Mutating a helical minibinder against a bacterial reductase

The starting design was a 70-residue minibinder whose three helices lay against a site made mostly of loops on a bacterial reductase.

Target sequence: MKNEALKIGIILGSTRPGRVSPQVGNWVKEIAEKRGDAYYEIVDLADYKLPFLGEPGGEKQEKAWSEKIDSLDGFVFITAEYNHSISGVLKNALDLIRTEWNDKAAGIVSYGSTGGARAAEHLRGILGELHVADVRIHPTLSIFTDFQNFNQFKPAELHLNNINGMLDQVITWSAALKTIRV

Starting binder: LTRQEREFERWMAATLRKNMVGMSRERKIAYLQGLQKQVAEGRGQLTERDDKIAAGAFLRVVARMLEALS

Here is the predicted structure of the unmutated complex.
């Protein structure tokens, strides 16, 4: 039945010019859509023009962000590592709303020169505070082996299994957590 | 090398080994040499200090793997 379909947001965690997160996110979406188990959509922070937390004048943008996250049953975060952590824009997006995150599942796909592992670990702590269930399988991508010239995404074939394994966990937990939100 | 740097190099080596599963010795050498060339030539474009350090560590791993295959 269509009212049982899960809605999963693939969140692009960067907005800078020259970012590669759209390439990674679109690749994850392509894999995900072949599964037939949920509705998947790209959620690009760059489209929301979010205000910095506490700044006046961004209420429309915050409302759109709140409504988008509230509408989703689970997430896949596409995150780079910036100075040992997630990007400032992703942190701000997480901080702007609160209850919209609650009782939902998430997967993390990270990338960078060190695979984004430190950013992913920081993000897990943030998700815990937001009452989000982050799944165990964590695909990591290297700018040295999964990108050409540091900017053209060319993922190694092995990542396909890791992405599907992560999505299995995200879907299972998203379905379970949906039962406690209603 | 620090503990963190050694763990990072082990992760890189494991990643490269996984990427090369099923390759012939000649294909492994070509793959590693291609990565070595790309990163050595492009590392000057990296601006973040940690990225530069990681590129150096990556190139050390590749050099060791190429020597082992020689």
């Amino acid at each position: 039945m269509k009212n049982e379909a899960l809605k999963i947001g693939i969140i692009l965690g960067s907005t800078r010019p020259g970012r590669v997160s759209p390439q990674v996110g679109n690749w994850v979406k392509e894999i995900a859509e072949k599964r037939g188990d949920a509705y998947y959509e790209i959620v690009d922070l760059a489209d929301y023009k979010l205000p910095f937390l506490g700044e006046p004048g961004g209420e429309k943008q915050e409302k759109a962000w709140s409504e988008k996250i509230d509408s989703l049953d689970g997430f896949v975060f596409i995150t780079a590592e910036y100075n040992h952590s997630i990007s400032g824009v992703l942190k701000n997006a997480l901080d702007l709303i609160r209850t919209e995150w609650n009782d939902k599942a998430a997967g993390i796909v990270s990338y960078g020169s060190t695979g984004g592992a430190r950013a992913a670990e920081h993000l897990r702590g943030i998700l815990g505070e937001l009452h989000v269930a982050d799944v165990r399988i964590h695909p990591t991508l290297s700018i040295f082996t999964d990108f050409q010239n540091f900017n053209q995404f060319k993922p190694a074939e092995l990542h396909l299994n890791n992405i599907n394994g992560m999505l299995d966990q995200v879907i299972t937990w998203s379905a379970a957590l949906k039962t406690i939100r209603v | 090398l620090t503990r963190q740097e050694r763990e990072f190099e082990r992760w890189m080596a494991a990643t490269l080994r996984k990427n090369m599963v099923g390759m012939s010795r000649e294909r492994k050498i070509a793959y590693l040499q291609g990565l070595q060339k790309q990163v050595a030539e492009g590392r000057g474009q990296l601006t973040e200090r940690d990225d530069k350090i990681a590129a150096g560590a990556f190139l050390r791993v590749v050099a060791r793997m190429l020597e082992a295959l020689s």

Residues numbered up to 70 here belong to the binder, and all higher numbers to the target. On helix 1, F8 and W11 rested against T114, with W11 also reaching G115. On helix 2, L35 met T145, V39 met F144 and F150, and Q38 hydrogen-bonded to the backbone of F147 and N149. The following loop placed L46 against F150. On helix 3, D50 formed a salt bridge with R118, D51 hydrogen-bonded to S113, and A54, A55 and F58 gathered around F144.

All structures and outcomes were computed, and none was measured. Each trial mutated the reference, meaning the best design up to that point.

In trial 1, Q38E left the binder's predicted hold on the target about as it was. Glutamate kept the contact with Q148 and the backbone hydrogen bond to N149 but lost the bond to F147, which appeared dispensable. The starting design remained the reference.

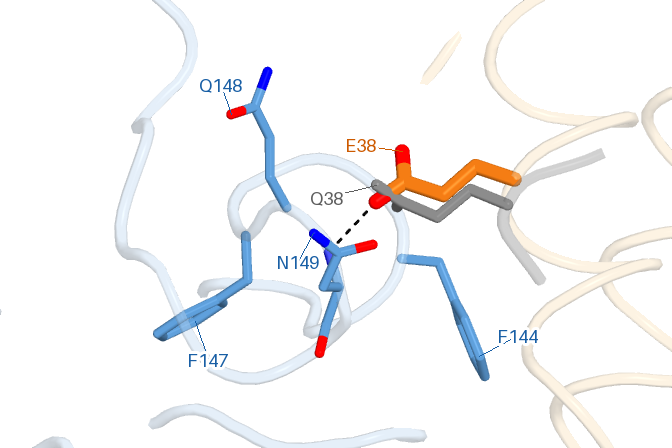
Q38E is shown near target F144, F147, Q148 and N149, with the old side chain gray, the new one orange and target residues blue. Here and below, any dashes link polar atoms that lie close in one sampled model; the description keeps to bonds found in a majority of the models.

For N19T, L35M and D51P together in trial 2, predicted binding was far lower. N19 had only grazed the target, while L35 had met T145 and D51 had bonded to S113. The variant could not be placed reliably. Proline cannot make that side-chain bond and may have strained helix 3, but no mutation was tested alone.

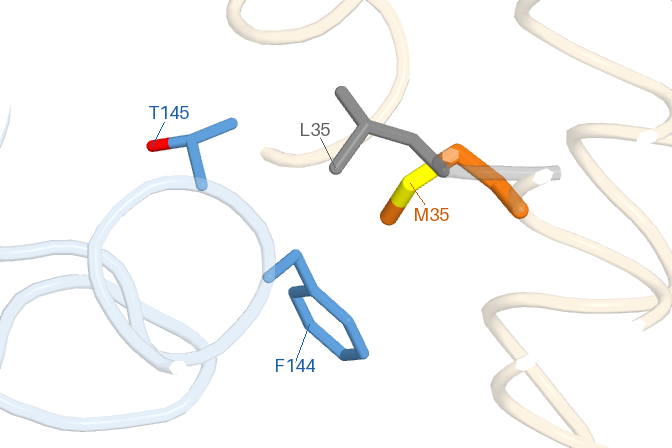
L35M is shown with target F144 and T145.

Trial 3 combined G42V, R43F and F58I, and its modelled binding fell far short of the reference. G42 and R43 had been at the edge of F150, and F58 had covered F144 and T145. No dependable pose emerged, so added bulk near F150 and loss of the ring at 58 remained equally possible causes.

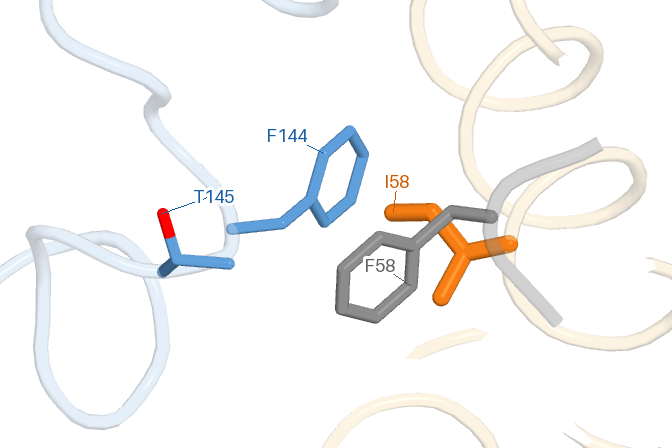
F58I is shown with target F144 and T145.

In trial 4, G42P loosened the predicted hold. Proline made fuller contact with F150 than glycine had, and K18 reached L158, while Q38 traded its backbone bond to N149 for one to F144. A rigid proline may have distorted this part of helix 2 enough to outweigh the added contact.

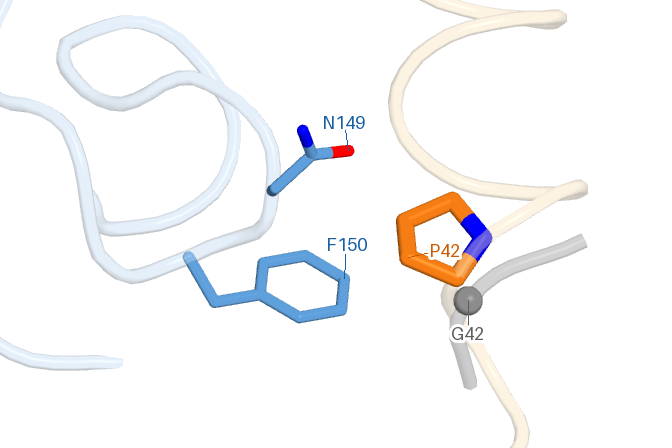
G42P is shown with target N149 and F150.

For F58M in trial 5, computed binding was lower. Methionine still touched F144 but no longer T145. New contacts from W11 to S142 and from L35 and Q38 to F144 did not compensate, suggesting that a flat ring filled this space better than a flexible chain.

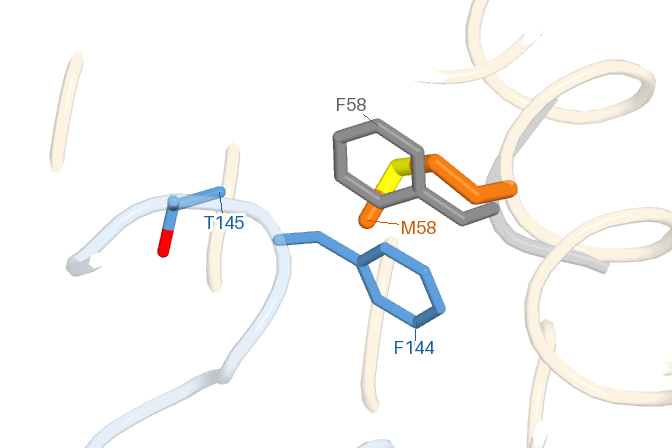
F58M is shown with target F144 and T145.

The A55R variant of trial 6 was predicted to underperform the reference by a wide margin. Alanine had sat directly against F144, and with arginine the binding pose became uncertain. A long, charged side chain probably could not fit where a methyl group had met the aromatic ring.

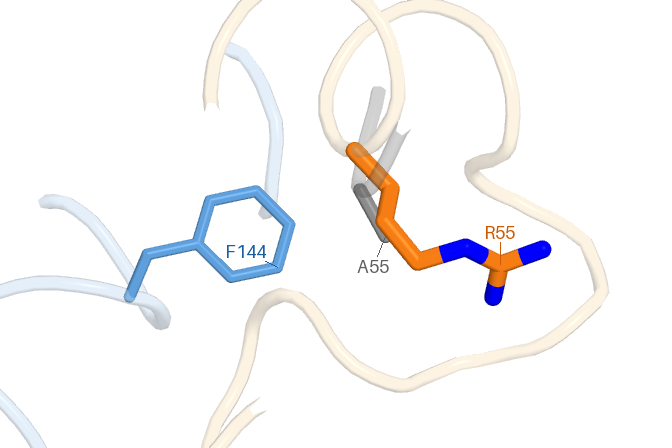
A55R is shown beside target F144, with the variant laid onto the earlier design's pose.

In trial 7, K18I, A54I and F58E made the modelled hold far looser. K18 had only brushed L158, but A54 had nestled against S113 and F144, and F58 against F144 and T145. The complex had no trustworthy arrangement. Crowding at 54 or a charge beside F144 could each have been responsible.

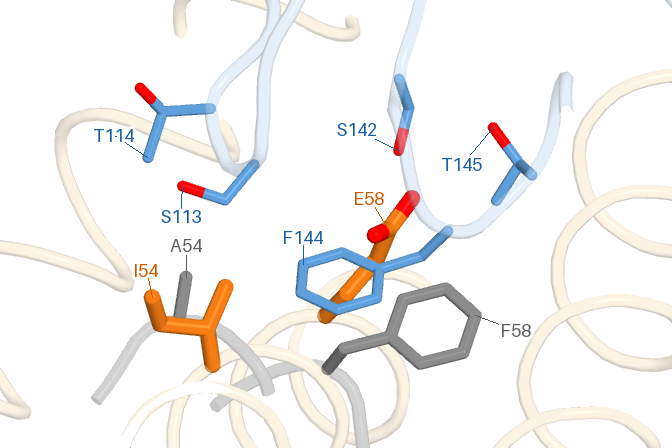
A54I and F58E are shown with target S113, T114, S142, F144 and T145.

For Y31S in trial 8, predicted binding dropped. Tyrosine's light touch on T145 disappeared, as did the salt bridge between D50 and R118. So small a direct contact hardly explained the result, and the ring may have helped support the binder's helices.

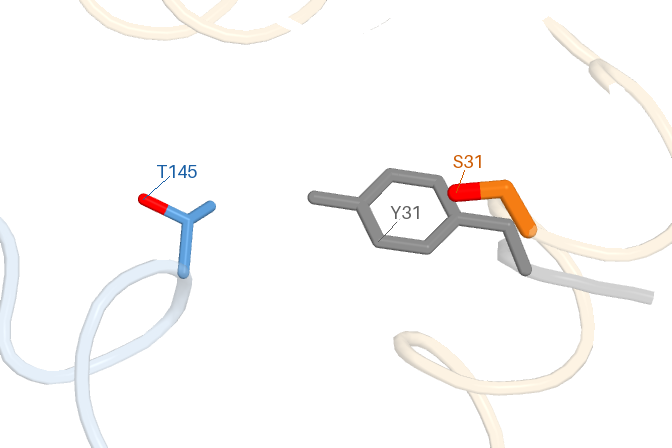
Y31S is shown with target T145.

In trial 9, the F8D variant outperformed the reference in predicted binding. Aspartate preserved the contact with T114 and took over from D50 as the salt-bridge partner of R118, while W11 gained contact with S142. An acid seemed to suit this polar, positively charged spot better than a hydrophobic ring. The variant became the reference.

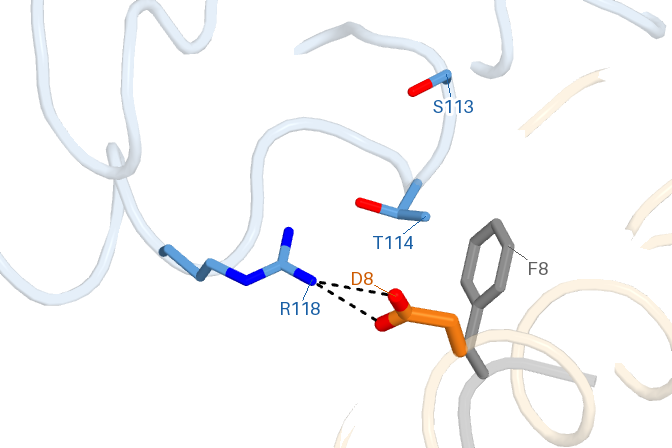
F8D is shown with target S113, T114 and R118.

Trial 10 added M12Q, Q38E and R43Q, which made the predicted hold far tighter. Methionine had only skimmed the target, whereas Q12 hydrogen-bonded to the S113 backbone and leaned against F144. E38 stayed against Q148 and bonded to the N149 backbone, replacing glutamine's bonds to F147 and Q148. Position 43 remained marginal to F150. Elsewhere, E48 gained a backbone bond to N83, although D50 came near the like-charged E81. Since Q38E alone had changed little in the starting design, Q12 was a plausible contributor, but its effect was not isolated. All three mutations entered the reference.

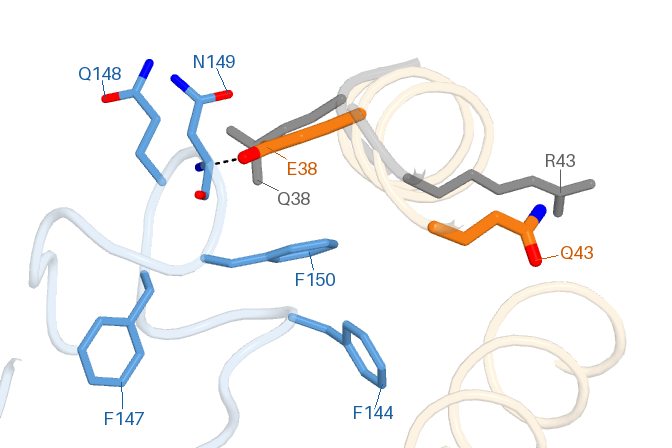
Q38E and R43Q are shown with target F144, F147, Q148, N149 and F150.

For W11F, N19R and L46A in trial 11, computed binding was far lower. R19 kept asparagine's hydrogen bond to T145 and added one to H159, a salt bridge with D146 and contacts with A156 and L158. However, the smaller F11 lost S142, and A46 largely withdrew from F150, which D51 and A55 now touched. The bonds from E38 to N149 and E48 to N83 also vanished. Arginine's new contacts evidently did not make up for the combined losses.

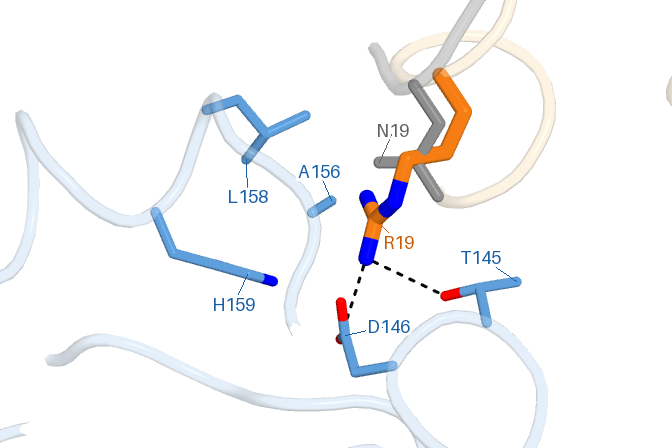
N19R is shown with target T145, D146, A156, L158 and H159.

The D50Q variant of trial 12 trailed the reference in modelled binding. Removing the charge ended the like-charge pairing with E81, but also cost a hydrogen bond to H84 and most contact with R118, and E48 let go of N83. Aspartate's favorable interactions apparently outweighed the nearby repulsion.

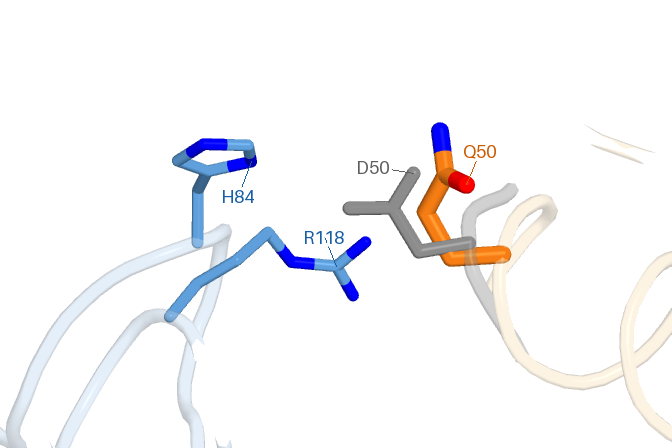
D50Q is shown with target H84 and R118.

In trial 13, F58L weakened the predicted hold. Like methionine earlier, leucine retained F144 and lost T145. Q12 also lost contact with F144, and E48 with N83. The two substitutions together suggested that hydrophobicity was insufficient here without phenylalanine's shape and reach.

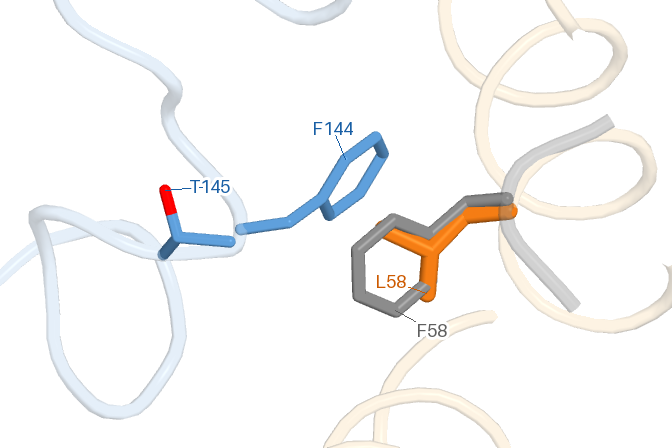
F58L is shown with target F144 and T145.

For Q4L, D8G and E48Y in trial 14, predicted binding was reduced. Position 4 lost its faint contact with R118, position 8 left T114, and tyrosine only grazed N83, where glutamate had bonded to the backbone. The bond from D50 to H84 went too. The polar side of the interface had thinned, though no single mutation could be blamed.

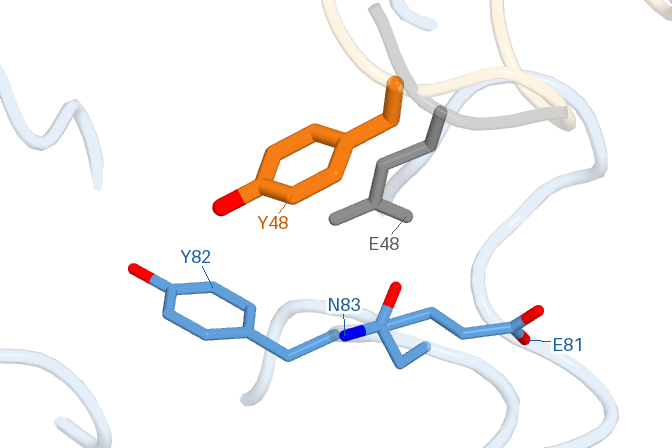
E48Y is shown with target E81, Y82 and N83.

In trial 15, the E38A variant roughly matched the reference in computed binding. Alanine gave up both the Q148 contact and the N149 backbone bond, so these seemed to contribute little, in keeping with trial 1. The reference kept E38.

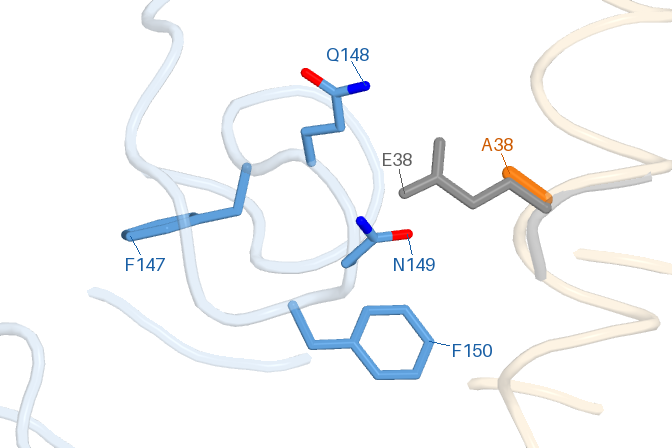
E38A is shown with target F147, Q148, N149 and F150.

In trial 16, G42W left the predicted hold looser. Tryptophan reached F144, N149 and F150, where glycine had scarcely met F150, so the contacts did not explain the decline. As with proline, the position may have needed glycine's small size or backbone freedom.

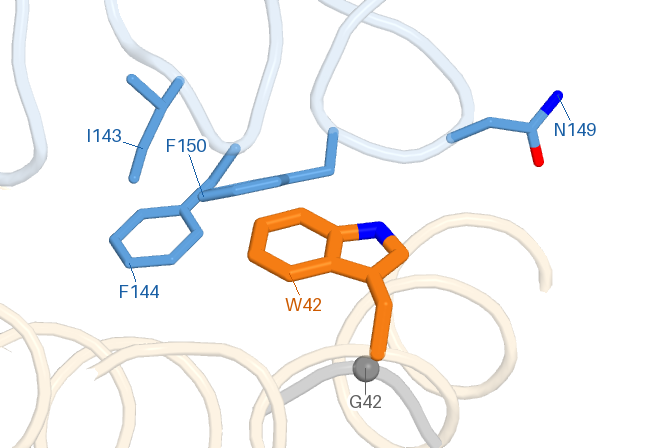
G42W is shown with target I143, F144, N149 and F150.

The best design overall came from trial 10 and carried F8D, M12Q, Q38E and R43Q. Its interface was modelled with confidence, and its predicted binding was far better than at the start.

Final binder: LTRQEREDERWQAATLRKNMVGMSRERKIAYLQGLQKEVAEGQGQLTERDDKIAAGAFLRVVARMLEALS

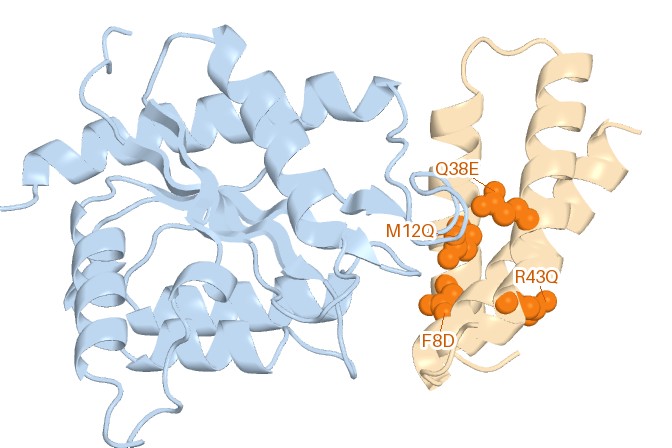
The final complex is shown with the target pale blue, the binder pale orange and side chains that differ from the start as orange spheres.

Taken together, the predictions favored a close, mostly hydrophobic fit around target F144, T145 and F150. Phenylalanine was preferred at binder position 58 and alanine at 55, with Y31 and G42 best left in place. W11, L35, V39, L46, D51 and A54 also formed the interface, but none was tested alone.

Toward target S113, T114, R118, N83 and H84, the predictions favored polar side chains: aspartate at 8 and 50 and, on evidence from combined mutations only, glutamine at 12 and glutamate at 48. The salt bridge from D8 to R118 was absent from the final model, so that exact pairing was less certain than the preference for aspartate. Position 38 tolerated glutamine, glutamate or alanine. The changes to avoid were a bulky, charged residue at 55, aliphatic replacements for F58, neutralizing D50, and proline or tryptophan at 42, even where they added contacts.